# A minibinder at the surface of a DUF2019 domain

The starting design was a 64-residue, three-helix minibinder set against a DUF2019 domain-containing protein from *Thermogutta* sp. All structures and binding outcomes described here were computed, and none was measured.

Target sequence: MEINDLEKLVQDYRTAALQTGLWNDAENANQAHDRLHKLYKILRTTPEGQEAISRLMADSDPYVRLWAASHSLFWKPDDARKVLEQIAACGGLLGFDAEMVLKEFDAGRLTFDY

Starting binder sequence: GISEEKKEKIKEIVREQMKNAKIALFDEKYIEEAIERVYEEVVAVAENMTLEEAKEYTKKVIRQ

This is the structural model for those sequences.
Amino acid sequence: MEINDLEKLVQDYRTAALQTGLWNDAENANQAHDRLHKLYKILRTTPEGQEAISRLMADSDPYVRLWAASHSLFWKPDDARKVLEQIAACGGLLGFDAEMVLKEFDAGRLTFDY
Amino acid sequence: GISEEKKEKIKEIVREQMKNAKIALFDEKYIEEAIERVYEEVVAVAENMTLEEAKEYTKKVIRQ
């Protein structure tokens, strides 16, 4: 994957992840989920794409961190778990999401193969 | 302590604000548990809030 293509995909991934947290329009949030999933499916196929997602675990936006950590559980589980635990500790609905991601991962039920 | 009437009104506020909620990773699977957790978080701090203050605080809990 060319570096310019990778940078565009990662920026699009970040934008889609951020947009899943915008609650003012459910149709737009559903479209953002679909775009994010498509971009994740592309990025996960190479070590460079996986690392690019994993770097977003340090993003300033909490929804970006949530998705990046949730996806990174499958190739950087120790780092991803720490991030999800930090998000869960902040509480609120976002913290509940992170708690459920960890619950489903620990039970062997978490998957992004759809 | 918070009256049962106020708790019930807070639960109505939470359900209304979450009726179209999209839990980022777990759509309908955990929605009722999510509603209960948001309700519990609001009630824990709502003793000295008006219902309008609780309504605004609920928005923050949901958007955090």

The loop between the binder's first two helices lay across a largely hydrophobic patch. Binder I23, A24, L25 and F26 together covered target L66, W67, F96, M100, V101, L110 and F112, and the backbone of A24 hydrogen-bonded to target D97.

From helix 2, binder Y30, E33, A34 and R37 gathered around target F96, while binder K29 and R37 formed salt bridges with target E104 and E99, respectively. On helix 3, binder V61 made a backbone hydrogen bond with target L93, and binder I62 rested against target W23. Throughout, residues belong to the binder unless identified as the target's.

## The loop and its flanking helices

Step 1 tried L25→I in the loop, and predicted affinity was essentially unchanged. Isoleucine met the same target residues as leucine (L66, W67, V101 and F112), as might be expected of an equally sized hydrophobic side chain. Its backbone gained a hydrogen bond to target D97, while binder A24 lost touch with target W67. The starting sequence remained the working design, the base for each new edit until a variant scored above it.

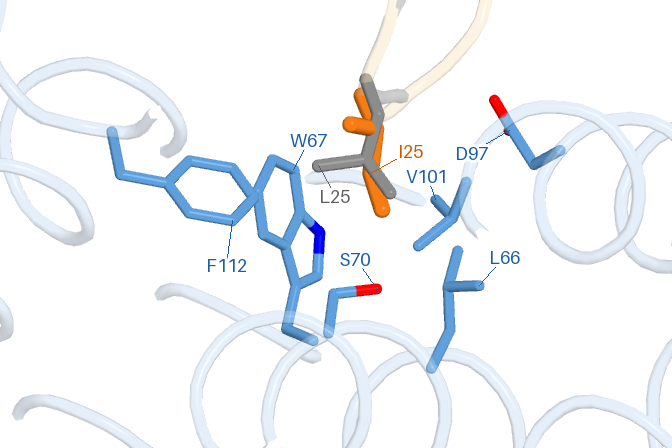
L25→I among target L66, W67, D97, V101 and F112, with the old side chain in gray, the new one in orange and target residues in blue. Each close-up shows one of several predicted models, with close polar atoms joined by dashes; the description keeps to bonds found in a majority of the models.

Step 2, Y30→L + E33→G + I62→R, scored far below the working design and could not be placed reliably on the target. Leucine lacked the hydroxyl with which Y30 had bonded to target E104, glycine may have loosened helix 2, and arginine put a charge where I62 had met target W23. Any of these could have contributed.

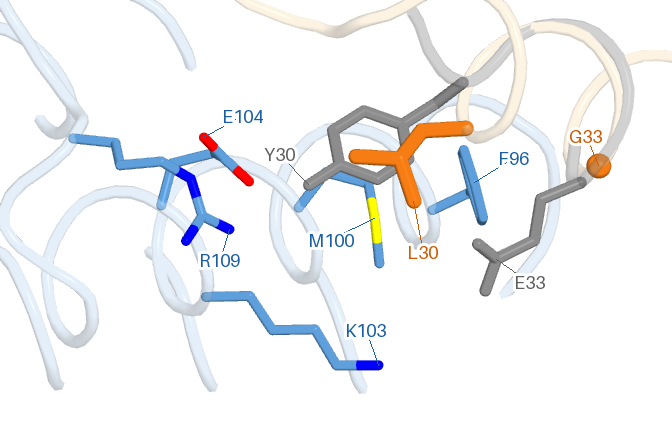
Y30→L and E33→G beside target F96, M100 and E104.

Step 3 paired A34→Y + I62→A and was predicted to bind about as well as the working design. On helix 2, tyrosine reached beyond target F96 to G92 and L93, hydrogen-bonding to the latter's backbone. Alanine on helix 3 gave up target W23, and binder M18, E41 and V61 lost their contacts around target G92 and L93. Gains and losses may have cancelled, and neither edit was kept.

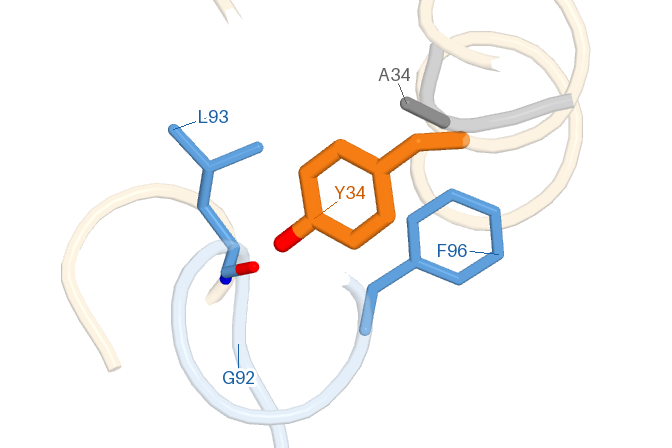
A34→Y with target G92, L93 and F96.

With A21→M + I23→E + Y30→V, step 4 gave a much poorer predicted binder, whose position on the target was uncertain. I23 had lain against target F96 and D97, so glutamate there might have been both partly buried and repelled by another acid. However, the loss of the Y30 ring and the added bulk near target W23 were also possible causes.

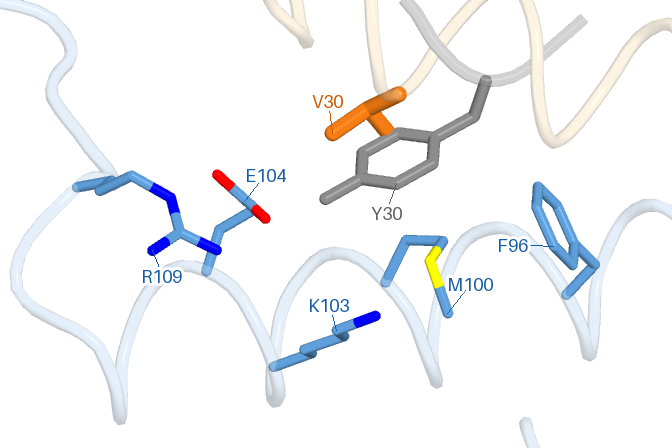
Y30→V near target F96, M100 and E104.

Step 5 made K29→R + V38→W + I62→K, and predicted affinity was lower. Arginine preserved the salt bridge to target E104, tryptophan spread from helix 2 over target G91, G92, L93 and F96, and lysine found no lasting partner. The binder shifted, losing the A24 hydrogen bond to target D97 and loop contacts with target W23 and V101. Extra contact along the helix may have come at the loop's expense.

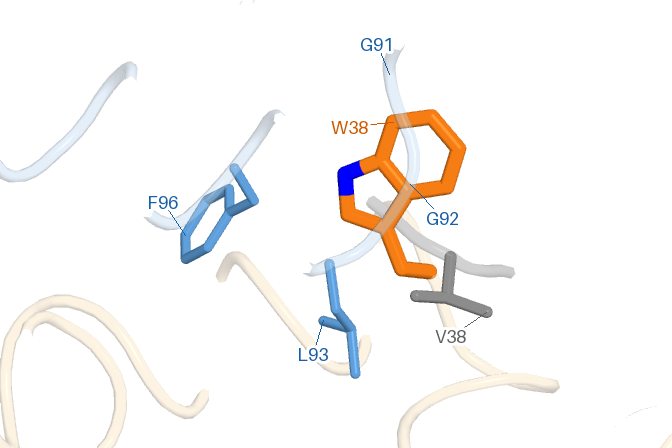
V38→W with target G91, G92, L93 and F96.

In step 6, M18→I + F26→L + K29→Y was expected to hurt badly. No dependable complex emerged, leaving only the old contacts as a guide. M18 on helix 1 had touched target L93, F26 had covered target M100, V101, E104 and L110, and K29 had paired with target E104. Hydrophobic fit and charge pairing were thus altered together.

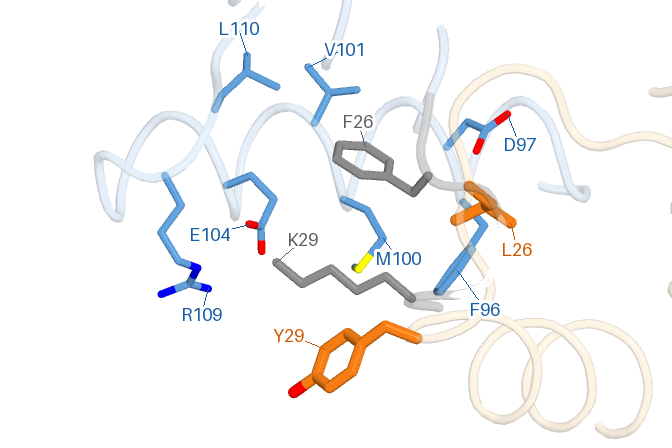
F26→L and K29→Y near target M100, V101, E104, R109 and L110.

## Helices 2 and 3 beside target F96 and W23

Step 7, R37→H + V38→Y, was predicted to bind far worse, with no well-defined placement. R37 had laid its long side chain along target F96 and offered its charge to target E99. A shorter, mostly neutral histidine would struggle to do both, although tyrosine might also have crowded the area near target L93.

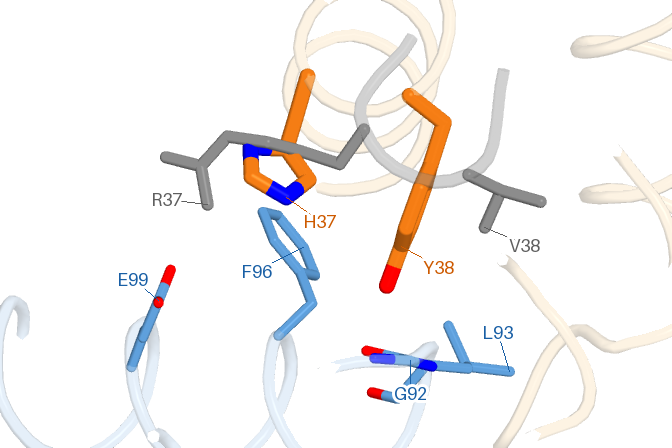
R37→H and V38→Y beside target G92, L93, F96 and E99.

Step 8 tested I62→Y alone, and it scored far below the working design. Isoleucine had sat against target W23, but the variant's binding geometry was unresolved. A longer, rigid ring with a polar tip perhaps fitted poorly at this end of helix 3.

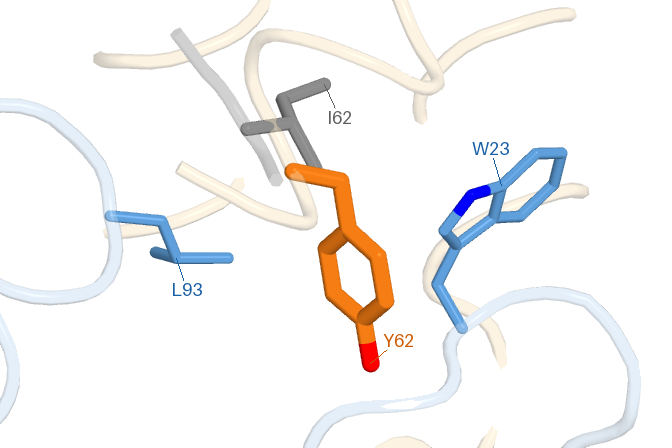
I62→Y with target W23 and L93.

## The loop around target D97 and V101

Step 9 combined I23→L + L25→I + F26→M, and predicted affinity was higher. The loop redistributed its contacts. L23 lay against target L93 and D97, while I25 took over target M100 and E104 from F26, kept target V101 and made a backbone hydrogen bond to target D97. M26 instead met target H33 and Y114.

Nearby, binder N20 gained target W23 and A26, and binder K22 gained target A29, though the K29 salt bridge was lost. Since L25→I alone had been neutral, the gain presumably needed at least one of its companions. All three edits entered the working design.

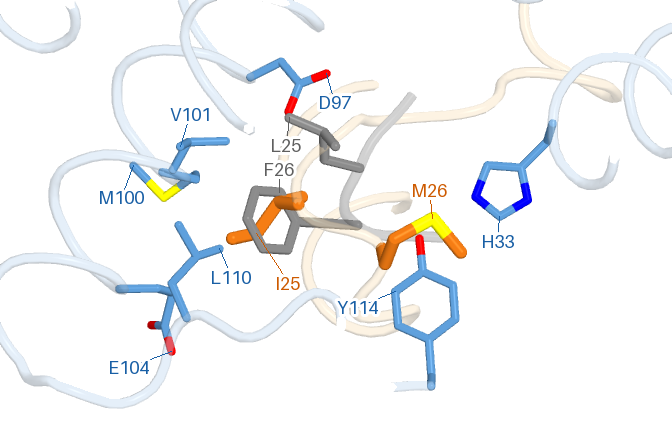
L25→I and F26→M among target H33, D97, M100, V101, E104 and Y114.

Step 10, A24→L + E33→M, produced a better predicted binder. L24 kept alanine's contacts with target L66 and W67 and its backbone bond to target D97, and extended to target V101 and F112. It thereby occupied the hydrophobic site originally held by L25. I25 gained target L110 but lost its backbone bond, and K22 left target A29 and N30.

On helix 2, M33 offered target F96 a nonpolar neighbor in place of an acid. Either edit could have supplied the benefit, and both were carried forward.

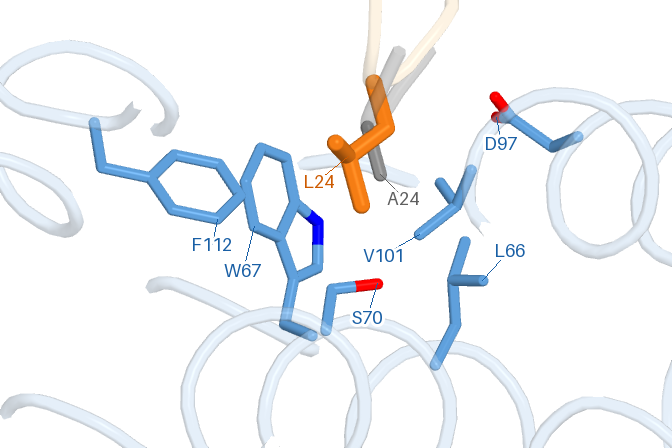
A24→L among target L66, W67, D97, V101 and F112.

## The surface around target L93 and F96

Step 11 introduced L23→E + V61→K + I62→D, and predicted affinity was much lower. The variant had no trustworthy bound arrangement. Each edit put a charge at a hydrophobic position, near target D97, L93 and W23 respectively, and the cost of stripping water from those charges was a plausible explanation.

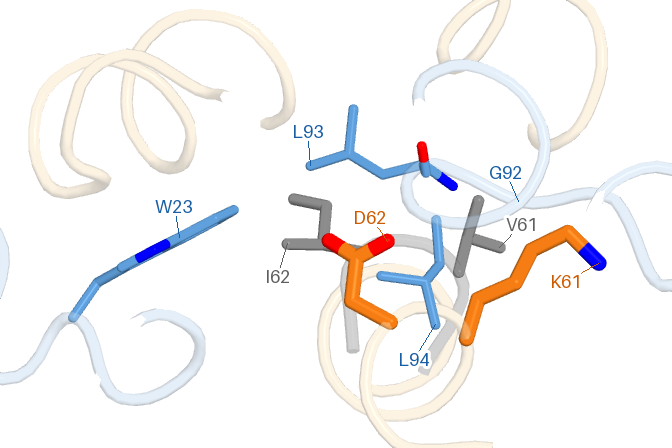
V61→K and I62→D near target W23, G92, L93 and L94, with the variant superimposed on the earlier design's pose.

Y30→W, in step 12, was predicted to bind far worse. Tryptophan still touched target M100 and E104, but lost both the contact with target F96 and the hydrogen bond to target E104. This isolated edit suggested that an aromatic ring was not enough: tyrosine's shape and hydroxyl seemed to suit this boundary between nonpolar and charged surface.

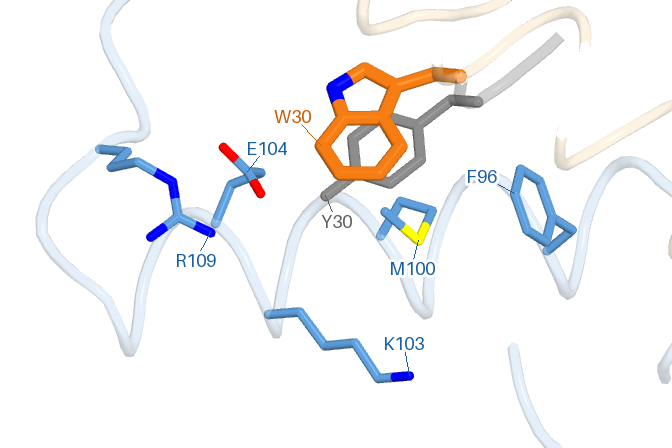
Y30→W beside target F96, M100 and E104.

Step 13, V38→E + Q64→K, scored far below the working design. Position 38 traded target L93 for target G92, and the terminal lysine only grazed the surface. Binder E41 and V61 lost their hydrogen bonds to the target backbone, although R63 gained target W23. An acid replacing valine beside a leucine may have unsettled this region, but its effect was not isolated.

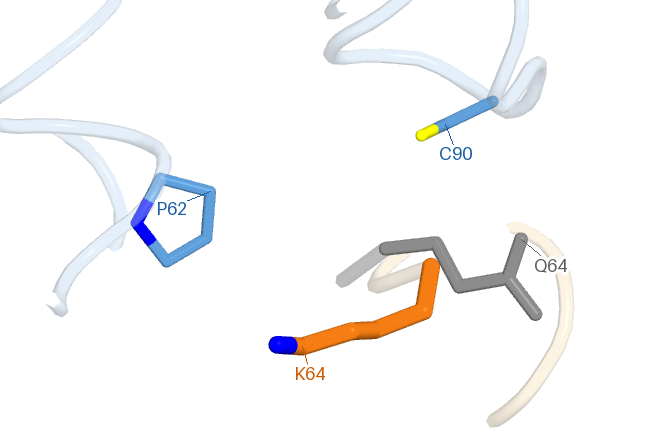
Q64→K with target P62 and C90.

The edits of step 14, A34→E + V38→I, were expected to hurt severely, and the binder's placement became unreliable. Glutamate would have brought a charge up to the ring of target F96, while isoleucine added a little bulk near target L93. The charge was the more drastic change, though the pair could not show which mattered.

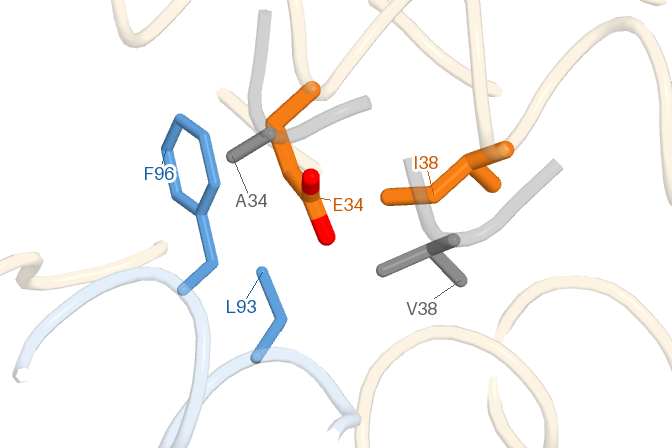
A34→E and V38→I beside target L93 and F96.

## The loop and the adjoining face of helix 2

Step 15 made L24→F, giving a far poorer predicted binder. Phenylalanine left the site that leucine had filled and met target T20, G21, W23 and Y63, with backbone bonds to target H33 and D97. I25 moved toward target L66, W67 and F112, abandoning target M100 and E104. The ring apparently did not fit in leucine's place, and the rearranged loop did not compensate.

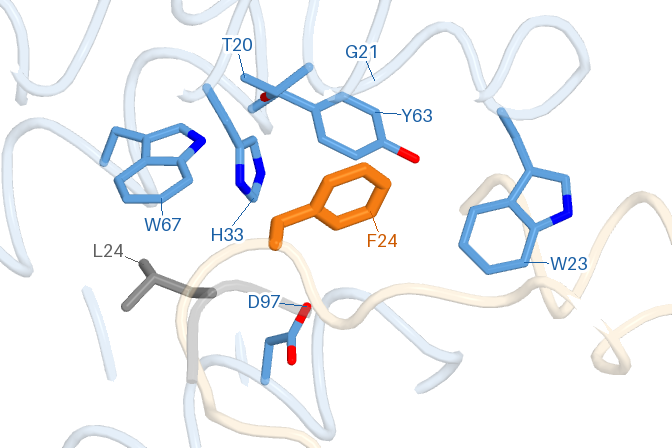
L24→F among target T20, G21, W23, H33, Y63 and D97.

For step 16, L23→I + R63→E, predicted affinity was far lower. I23 kept target L93 and D97 and added target F96, but binder N20, L24 and I25 lost target A26, F112 and L110, respectively. Neither residue at 63 held a consistent contact. Isoleucine's branching near the backbone may have distorted the loop, though an effect of the charge reversal could not be excluded.

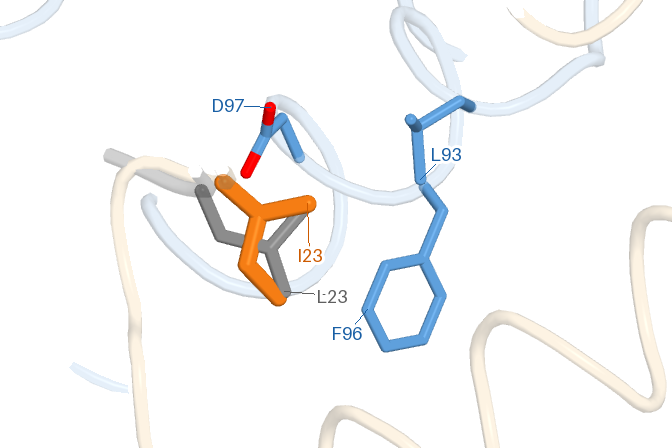
L23→I with target L93, F96 and D97.

Step 17 tested A34→D, which was predicted to bind much worse and yielded no convincing complex. Alanine had faced target F96, with target L93 and D97 nearby. Together with step 14, this suggested that an acid suited these hydrophobic and acidic surroundings poorly. Size alone was an unlikely cause, since tyrosine had been accommodated in step 3.

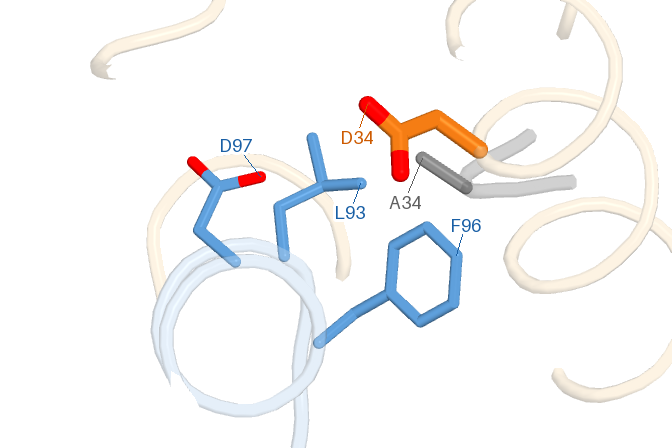
A34→D near target L93, F96 and D97.

Step 18, Q17→E + I25→G, scored far below the working design. I25 had covered target M100, V101, E104 and L110, whereas glycine merely brushed the last of these, and M26 picked up target M100. On helix 1, position 17 went from no stable contact to a glancing one with target W23. Lost hydrophobic contact and a more flexible loop seemed the likelier causes, without being separated from the added charge.

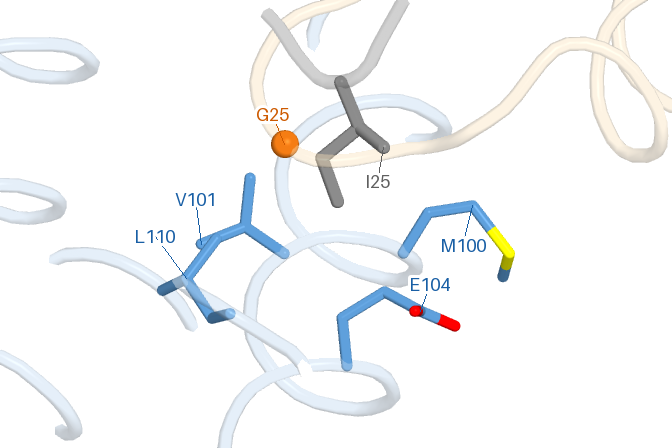
I25→G beside target M100, V101, E104 and L110.

Step 19 tested A34→G, which was predicted to bind better and joined the working design. Where alanine had rested on target F96, glycine only skimmed target L93 and F96. The contacts did not explain the gain, particularly as glycine usually destabilizes a helix.

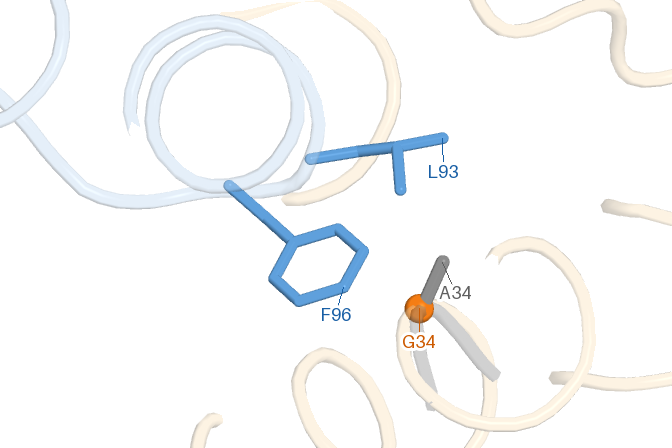
A34→G near target L93 and F96.

## The whole interface

The best design overall carried I23→L + A24→L + L25→I + F26→M + E33→M + A34→G. Its predicted affinity was far higher than that of the starting design, and its interface was modelled with confidence.

Final binder sequence: GISEEKKEKIKEIVREQMKNAKLLIMDEKYIEMGIERVYEEVVAVAENMTLEEAKEYTKKVIRQ

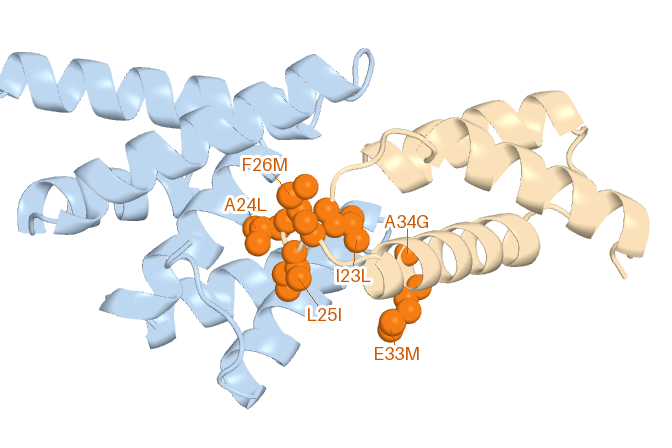
The final complex, with the target in pale blue, the binder in pale orange and side chains that differ from the start as orange spheres.

The predictions favored a loop with aliphatic side chains of particular shapes. Leucine at 23 lay against target L93, F96 and D97. Leucine at 24 filled the site formed by target L66, W67, V101 and F112 while its backbone bonded to target D97, and isoleucine at 25 covered target M100, V101, E104 and L110. M26 was carried along but was not among the final contacts.

On helix 2, they favored surrounding target F96 with tyrosine at 30, methionine at 33 and arginine at 37, with Y30 and R37 also making polar links to target E104 and E99. Glycine was preferred to alanine at 34. Binder M18 and V38 supplied nonpolar contact with target L93, and I62 did so with target W23. Hydrogen bonds from E41, V61, R63 and Q64 to the target backbone added a polar edge.

The clearest things to avoid, because single edits lowered predicted affinity sharply, were phenylalanine at 24, tryptophan at 30, aspartate at 34 and tyrosine at 62. Combined edits argued less directly against charges at 23, 38 and 62 and against glycine at 25. Overall, the predictions favored well-fitted hydrophobic side chains and preserved polar links over added bulk.